# A minibinder against a TP901-1 family major tail protein

The target was a phage major tail protein of the TP901-1 family, or possibly one domain of it. Its site comprised a largely hydrophobic patch of β-strands and the surrounding loops, which carried aromatic and charged side chains.

Target sequence: MPNPDEQTVETARKPVSIYEIQHWIKFPGDTAYTQVTEDTKADSSRDTNTYEPTYLDRKVQPKYVLGRTDTVEFEIDAMAPGGIQQKLAKYEDETDVSVEYVRTIGYDFEKGAAVAQTALVAKHAQATLNMNPFSGDDIAPIVMSPTLTVTTDYDLGTFDATKGTFTPATATA

The 63-residue starting binder: SMKLIFEIDVTVYYDEDTTEQELLIVRLELQFTLYDIVQDIRERFKGYEVEIGTGIQYIKLHN

Modelled complex:
Amino acid sequence: MPNPDEQTVETARKPVSIYEIQHWIKFPGDTAYTQVTEDTKADSSRDTNTYEPTYLDRKVQPKYVLGRTDTVEFEIDAMAPGGIQQKLAKYEDETDVSVEYVRTIGYDFEKGAAVAQTALVAKHAQATLNMNPFSGDDIAPIVMSPTLTVTTDYDLGTFDATKGTFTPATATA
Amino acid sequence: SMKLIFEIDVTVYYDEDTTEQELLIVRLELQFTLYDIVQDIRERFKGYEVEIGTGIQYIKLHN
């Protein structure tokens, strides 16, 4: 029989399985986000915007950090029938389309468990959408290549994937 | 097969003045930070079969 004065701490370790990040775009005039699906690429990058003047009165030149630019580059199967393909086709000839972007995580690292699709861990920002031009005037492109340029800081919150809606964490205070 | 196992626990200490709103934001920021770390490990060790696990963390009481 266990000794009642003994304190045992059990740690349940569960492997983090590969879990999907979801990407969601709200297009102009829409009330809900459209999920990016059939993507073969979703690359995020961050560039630091700098001002590097050359001052003639000194040997060591300054570098000023003015901000940063975040982008997300997608490659999406153009031949798949889906909502995101239809939305992108509508804007294929437009530049700097103002959209809202949400990225979700389907896993809660504090709990070590999957997150309900109604309350995904999410971050949100404003962005501009541009379709990358095709090289060499392809007759039947098989890939759509939208790029999002993030124009605001990310705000954190939750996302309901069943409704396509974002709730900022600051709104729940 | 042989395997290497590394375990990491993240503990954030906060004072009693921390609001629930502030703590919620910290939690969400940690989720994205941990996700970035997990993806960096997966990318750097693509040549291996990698499983990445997190545990349920227990709060130690300090007297």

The binder's helix lay across target Ile105, Phe109, Val121 and Leu156, while its second strand hydrogen-bonded to the backbone of target Val16. All structures and binding outcomes here were computed predictions, not measurements. Each mutant was built on the incumbent, the best design up to that point.

## The second strand and the helix face

The first mutant changed glycine 53 to tyrosine and threonine 54 to isoleucine, and by the model's reckoning it bound more weakly than the starting design. On the binder's second strand, Gly53 had grazed target Lys14 and Pro15, and Thr54 had rested on target Phe109. The mutant could not be placed reliably, leaving the cause open.

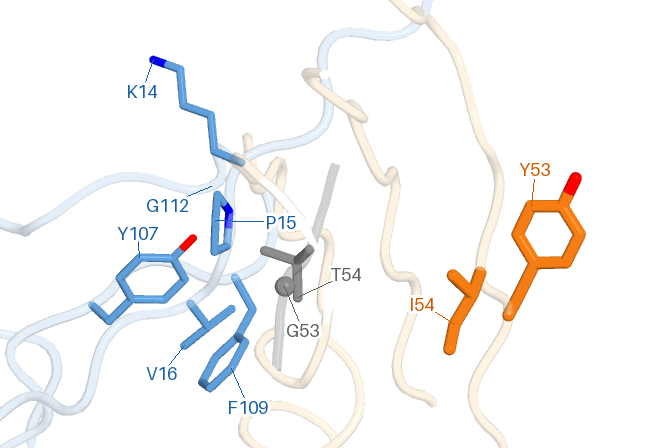
Glycine 53 to tyrosine and threonine 54 to isoleucine, overlaid on the earlier pose near target Lys14, Pro15 and Phe109, with old side chains gray, new ones orange and target residues blue. Each close-up shows one of several predicted models, with close polar atoms joined by dashes; a bond that most other predictions lack is treated as absent in the text.

With arginine 27 changed to phenylalanine and glutamate 51 to arginine, the complex was predicted to form less readily. The binder's helical Arg27 had made a salt bridge with target Glu110, whereas its Glu51 only brushed target Pro15. No dependable structure emerged, but phenylalanine could not have kept that charge pair.

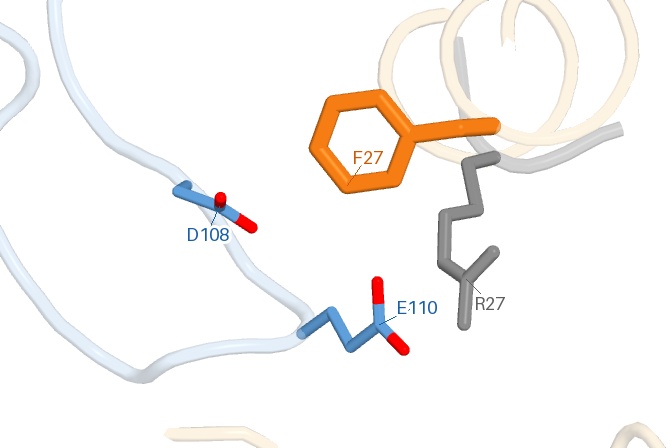
Arginine 27 to phenylalanine, beside target Asp108 and Glu110.

The computed effect of changing glutamine 21 to lysine and leucine 28 to arginine was reduced engagement. On the helix, Gln21 had skimmed target Thr170 and Thr172, and Leu28 had covered target Leu156 and Gly157. A charge on that nonpolar patch may have been costly, though the new geometry was uncertain and neither substitution was isolated.

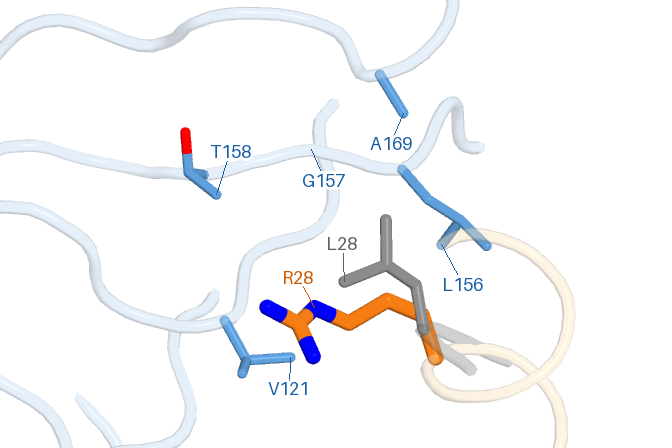
Leucine 28 to arginine, overlaid on the earlier pose near target Val121, Leu156 and Gly157.

Introduced together, phenylalanine 32 to glutamate and arginine 42 to tyrosine had little effect on predicted binding, and the incumbent stayed. Binder Phe32 had nestled among target Ile105, Val121, Ala122, Lys123 and Leu156, while binder Arg42 met target Ile18. Trading so enclosed a ring for a carboxylate would ordinarily hurt, and with no trustworthy pose the tolerance went unexplained.

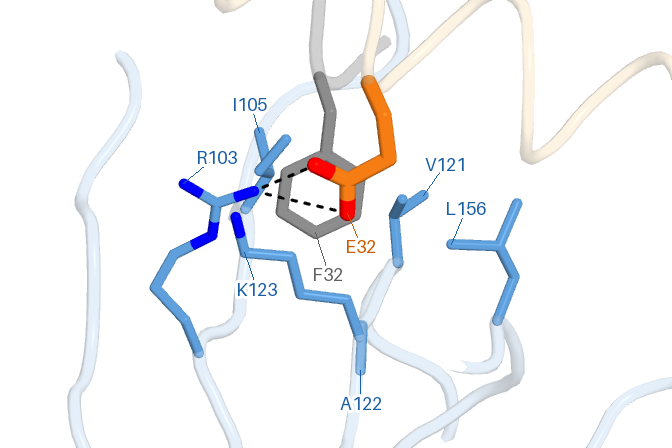
Phenylalanine 32 to glutamate, among target Ile105, Val121, Lys123 and Leu156.

## The loops around target Arg13 and Glu110

Grafting glycine 53 to tyrosine alone onto the incumbent loosened its modelled grip. Glycine's slight contact with target Lys14 and Pro15 gave way to no well-defined arrangement. In this background, the tyrosine was unfavorable even without isoleucine beside it.

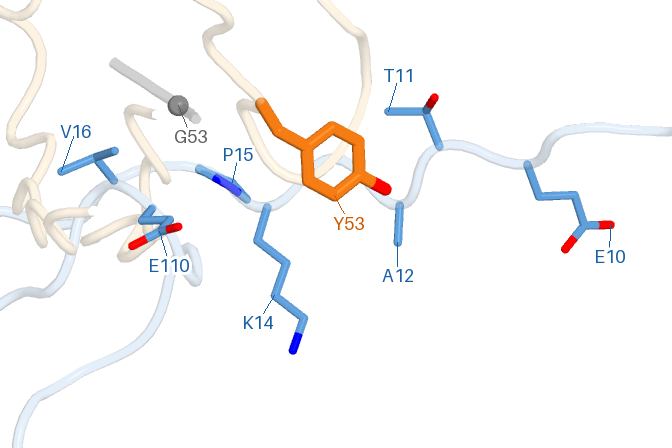
Glycine 53 to tyrosine, overlaid on the earlier pose near target Lys14, Pro15 and Val16.

The next substitution was aspartate 9 to valine, and the predicted outcome was a decline. Asp9, on the binder's first strand, had formed a salt bridge with target Arg13. The mutant's placement was unclear, but losing that pairing was a likely cause.

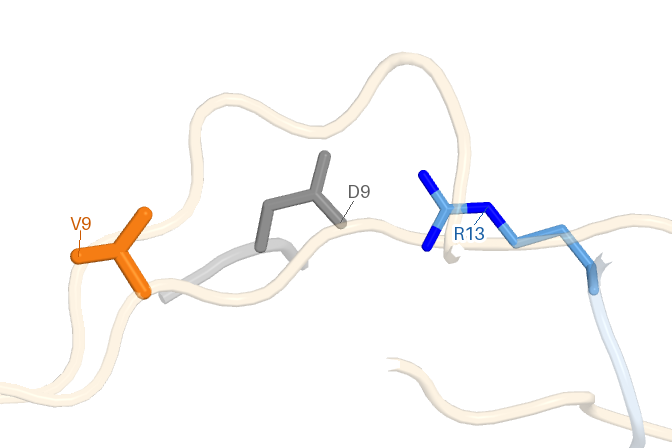
Aspartate 9 to valine, overlaid on the earlier pose beside target Arg13.

The mutant carrying arginine 27 to tyrosine and leucine 34 to valine was computed to be a weaker binder. Arg27 had paired with target Glu110, and Leu34 had leaned on target Phe109. Either the lost charge or the shorter side chain could have mattered. There was no credible pose to consult, although both mutants lacking Arg27 had fared worse.

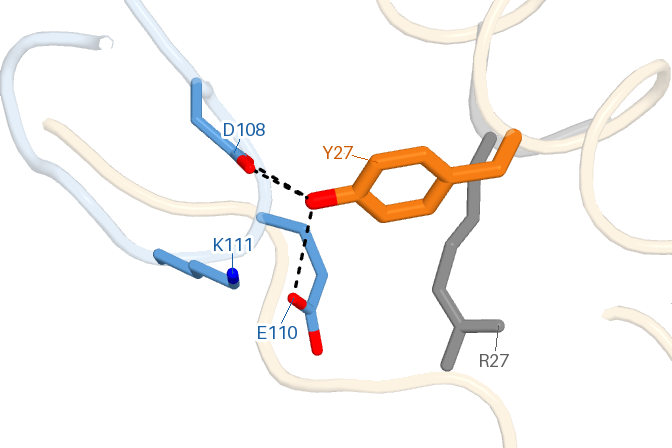
Arginine 27 to tyrosine, near target Asp108, Glu110 and Lys111.

Upon changing aspartate 36 to glutamate and glycine 53 to tyrosine, the complex was predicted to form far more readily, and this mutant became the incumbent. Tyr53 now lay along target Arg13, Lys14 and Pro15, whose aliphatic portions can suit an aromatic ring. On the helix, Glu36 just reached target Arg103, where Asp36 had lacked a steady partner. Binder Arg42 also left target Ile18 to hydrogen-bond to the backbone of target Ser17. Since tyrosine alone had hurt, Glu36 made the difference in its presence, though so faint a contact hardly explained why, and Glu36 was never tried alone.

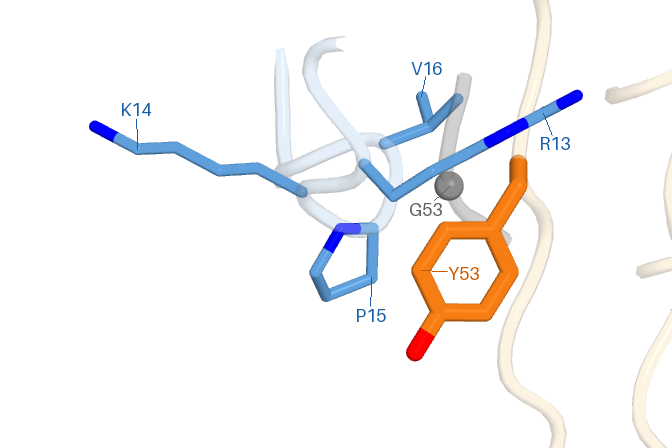
Glycine 53 to tyrosine, alongside target Arg13, Lys14, Pro15 and Val16.

## The hydrophobic patch and target Tyr19

Changing leucine 28 and phenylalanine 32 both to tryptophan greatly reduced computed engagement. The original side chains had shared target Val121 and Leu156. Two indoles may have overcrowded that surface, although no reliable structure showed it.

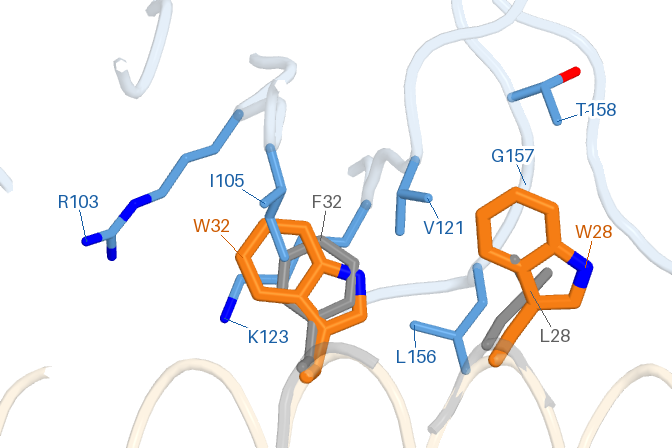
Leucine 28 and phenylalanine 32 to tryptophan, near target Ile105, Val121 and Leu156.

When introduced together, tyrosine 35 to histidine and threonine 54 to isoleucine greatly improved predicted binding, and both were carried forward. His35 retained the tyrosine's packing against target Tyr19, Ile21, Ile105 and Phe109 and added a hydrogen bond to Tyr19. Ile54 stayed against target Val16 and Phe109, exchanging threonine's hydrogen bond to the Phe109 backbone for a main-chain bond with target Lys14. Isoleucine suits both strands and nonpolar neighbors, but neither substitution could be credited alone, and Ile54 had earlier appeared in a losing mutant.

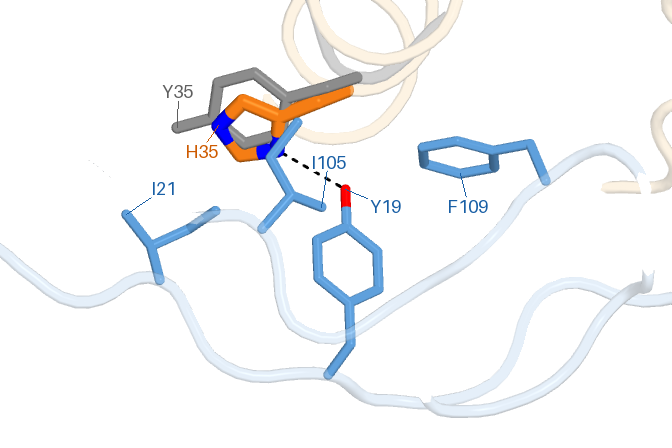
Tyrosine 35 to histidine, among target Tyr19, Ile21, Ile105 and Phe109.

Grafting phenylalanine 32 to isoleucine and leucine 34 to glycine onto this incumbent sharply loosened its modelled grip. Phe32 had sat over the target's strands and Leu34 against target Phe109. The mutant found no convincing placement; plausibly it lost packing surface, and glycine may also have destabilized the helix.

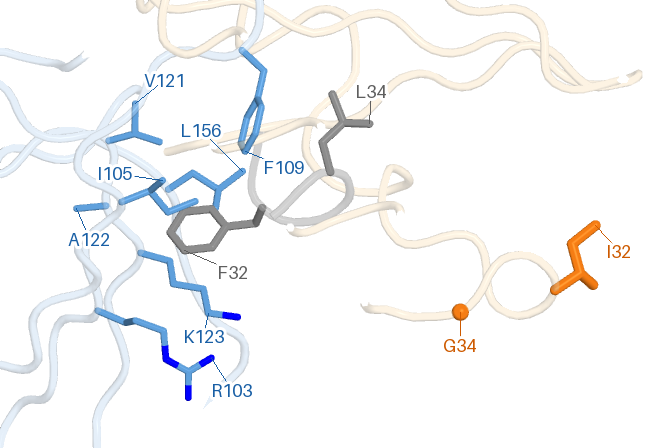
Phenylalanine 32 to isoleucine and leucine 34 to glycine, overlaid on the earlier pose near target Ile105, Phe109 and Val121.

## A binder loop, the helix and the rim

Tyrosine 48 was changed to glutamine, and the predicted outcome was an improvement, giving a new incumbent. Neither residue at this loop position held a steady target contact. Elsewhere, binder Gln21 gained a hydrogen bond to the backbone of target Ala169, and binder Tyr58 stopped packing against target Glu110. The benefit was presumably indirect.

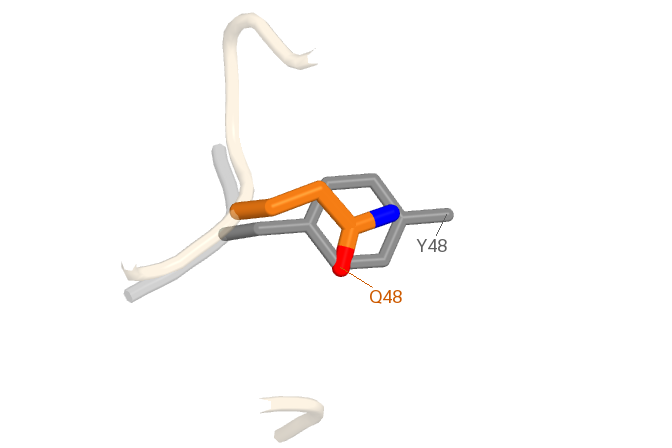
Tyrosine 48 to glutamine, with no target residue close enough to draw.

By the model's reckoning, glutamate 29 to lysine with histidine 35 to methionine made a weaker binder. Lys29 still touched target Leu156, and Met35 kept all four of histidine's packing partners but lost the hydrogen bond to target Tyr19. That loss or the charge reversal may have outweighed added contacts from binder Gln39 and Tyr58.

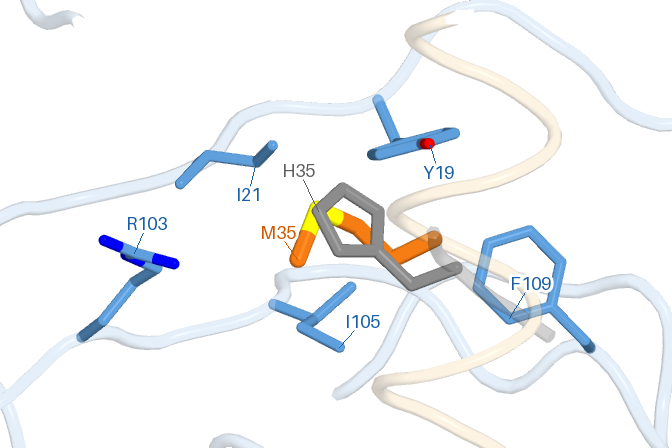
Histidine 35 to methionine, among target Tyr19, Ile21, Ile105 and Phe109.

Upon changing glutamine 21 to asparagine, the complex was expected to form far less readily. One methylene shorter, the amide may no longer have reached the backbone of target Ala169, though no firm pose confirmed this.

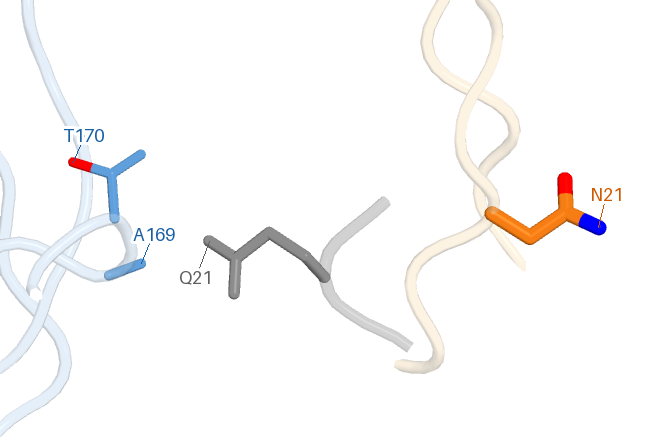
Glutamine 21 to asparagine, overlaid on the earlier pose near target Ala169 and Thr170.

With glutamate 7 changed to aspartate, computed engagement was comparable to the incumbent's, and the substitution was not kept. This first-strand residue lost its packing against target Arg13 but preserved their salt bridge, suggesting that charge mattered more than length.

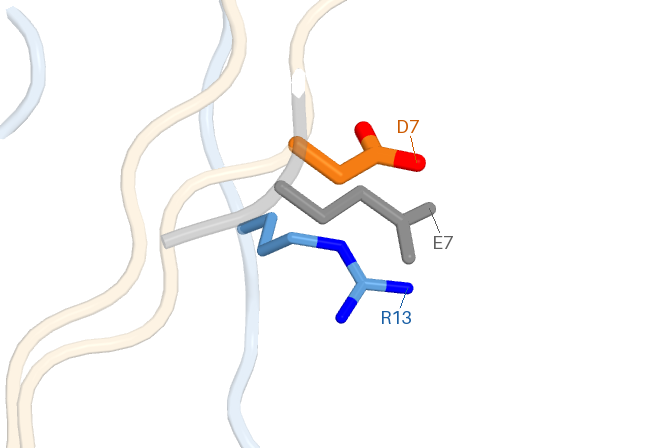
Glutamate 7 to aspartate, beside target Arg13.

Introduced alone, histidine 35 to phenylalanine severely impaired predicted binding. The complex was poorly defined, but phenylalanine could not have supplied histidine's hydrogen bond to target Tyr19. Tyrosine and methionine had also lacked that bond, which suggested that packing was only part of this position's job.

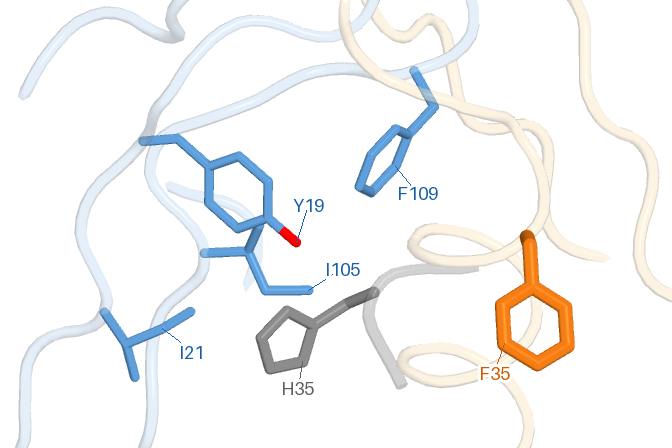
Histidine 35 to phenylalanine, overlaid on the earlier pose near target Tyr19, Ile21, Ile105 and Phe109.

## The whole interface

The best design combined aspartate 36 to glutamate, glycine 53 to tyrosine, tyrosine 35 to histidine, threonine 54 to isoleucine and tyrosine 48 to glutamine. Its interface was confidently modelled, and it was predicted to bind far better than the starting design.

Its sequence: SMKLIFEIDVTVYYDEDTTEQELLIVRLELQFTLHEIVQDIRERFKGQEVEIYIGIQYIKLHN

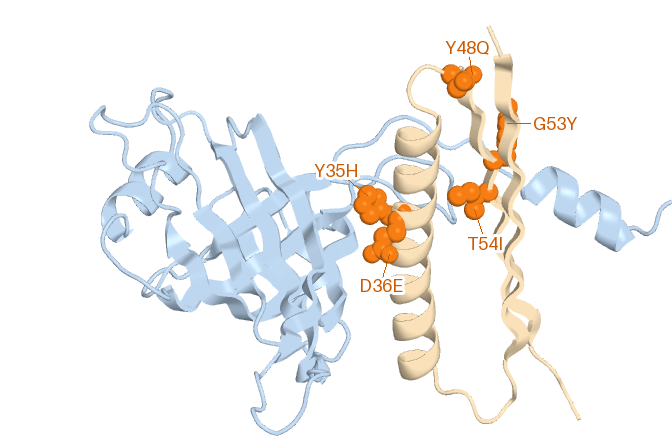
The final complex, with the target pale blue, the binder pale orange and side chains differing from the start as orange spheres.

The predictions favored a binder helix presenting hydrophobic Leu28, Phe32 and Leu34 to the surface spanning target Leu156, Val121 and Phe109, with His35 both packing and hydrogen-bonding to target Tyr19. Alongside it, they favored a strand pairing with the backbone of target Lys14 and Val16 and carrying Tyr53 and Ile54, residues that succeeded only in combination with helix substitutions. At the rim, the preferred binder had acids at 7 and 9 for target Arg13, arginine at 27 for target Glu110, and glutamine's reach at 21 for target Ala169.

The predictions argued against shortening binder Gln21, removing the charge of Asp9 or Arg27, or making position 35 purely nonpolar. Enlarging or trimming the helix's hydrophobic side chains also looked risky, although that evidence came entirely from paired substitutions.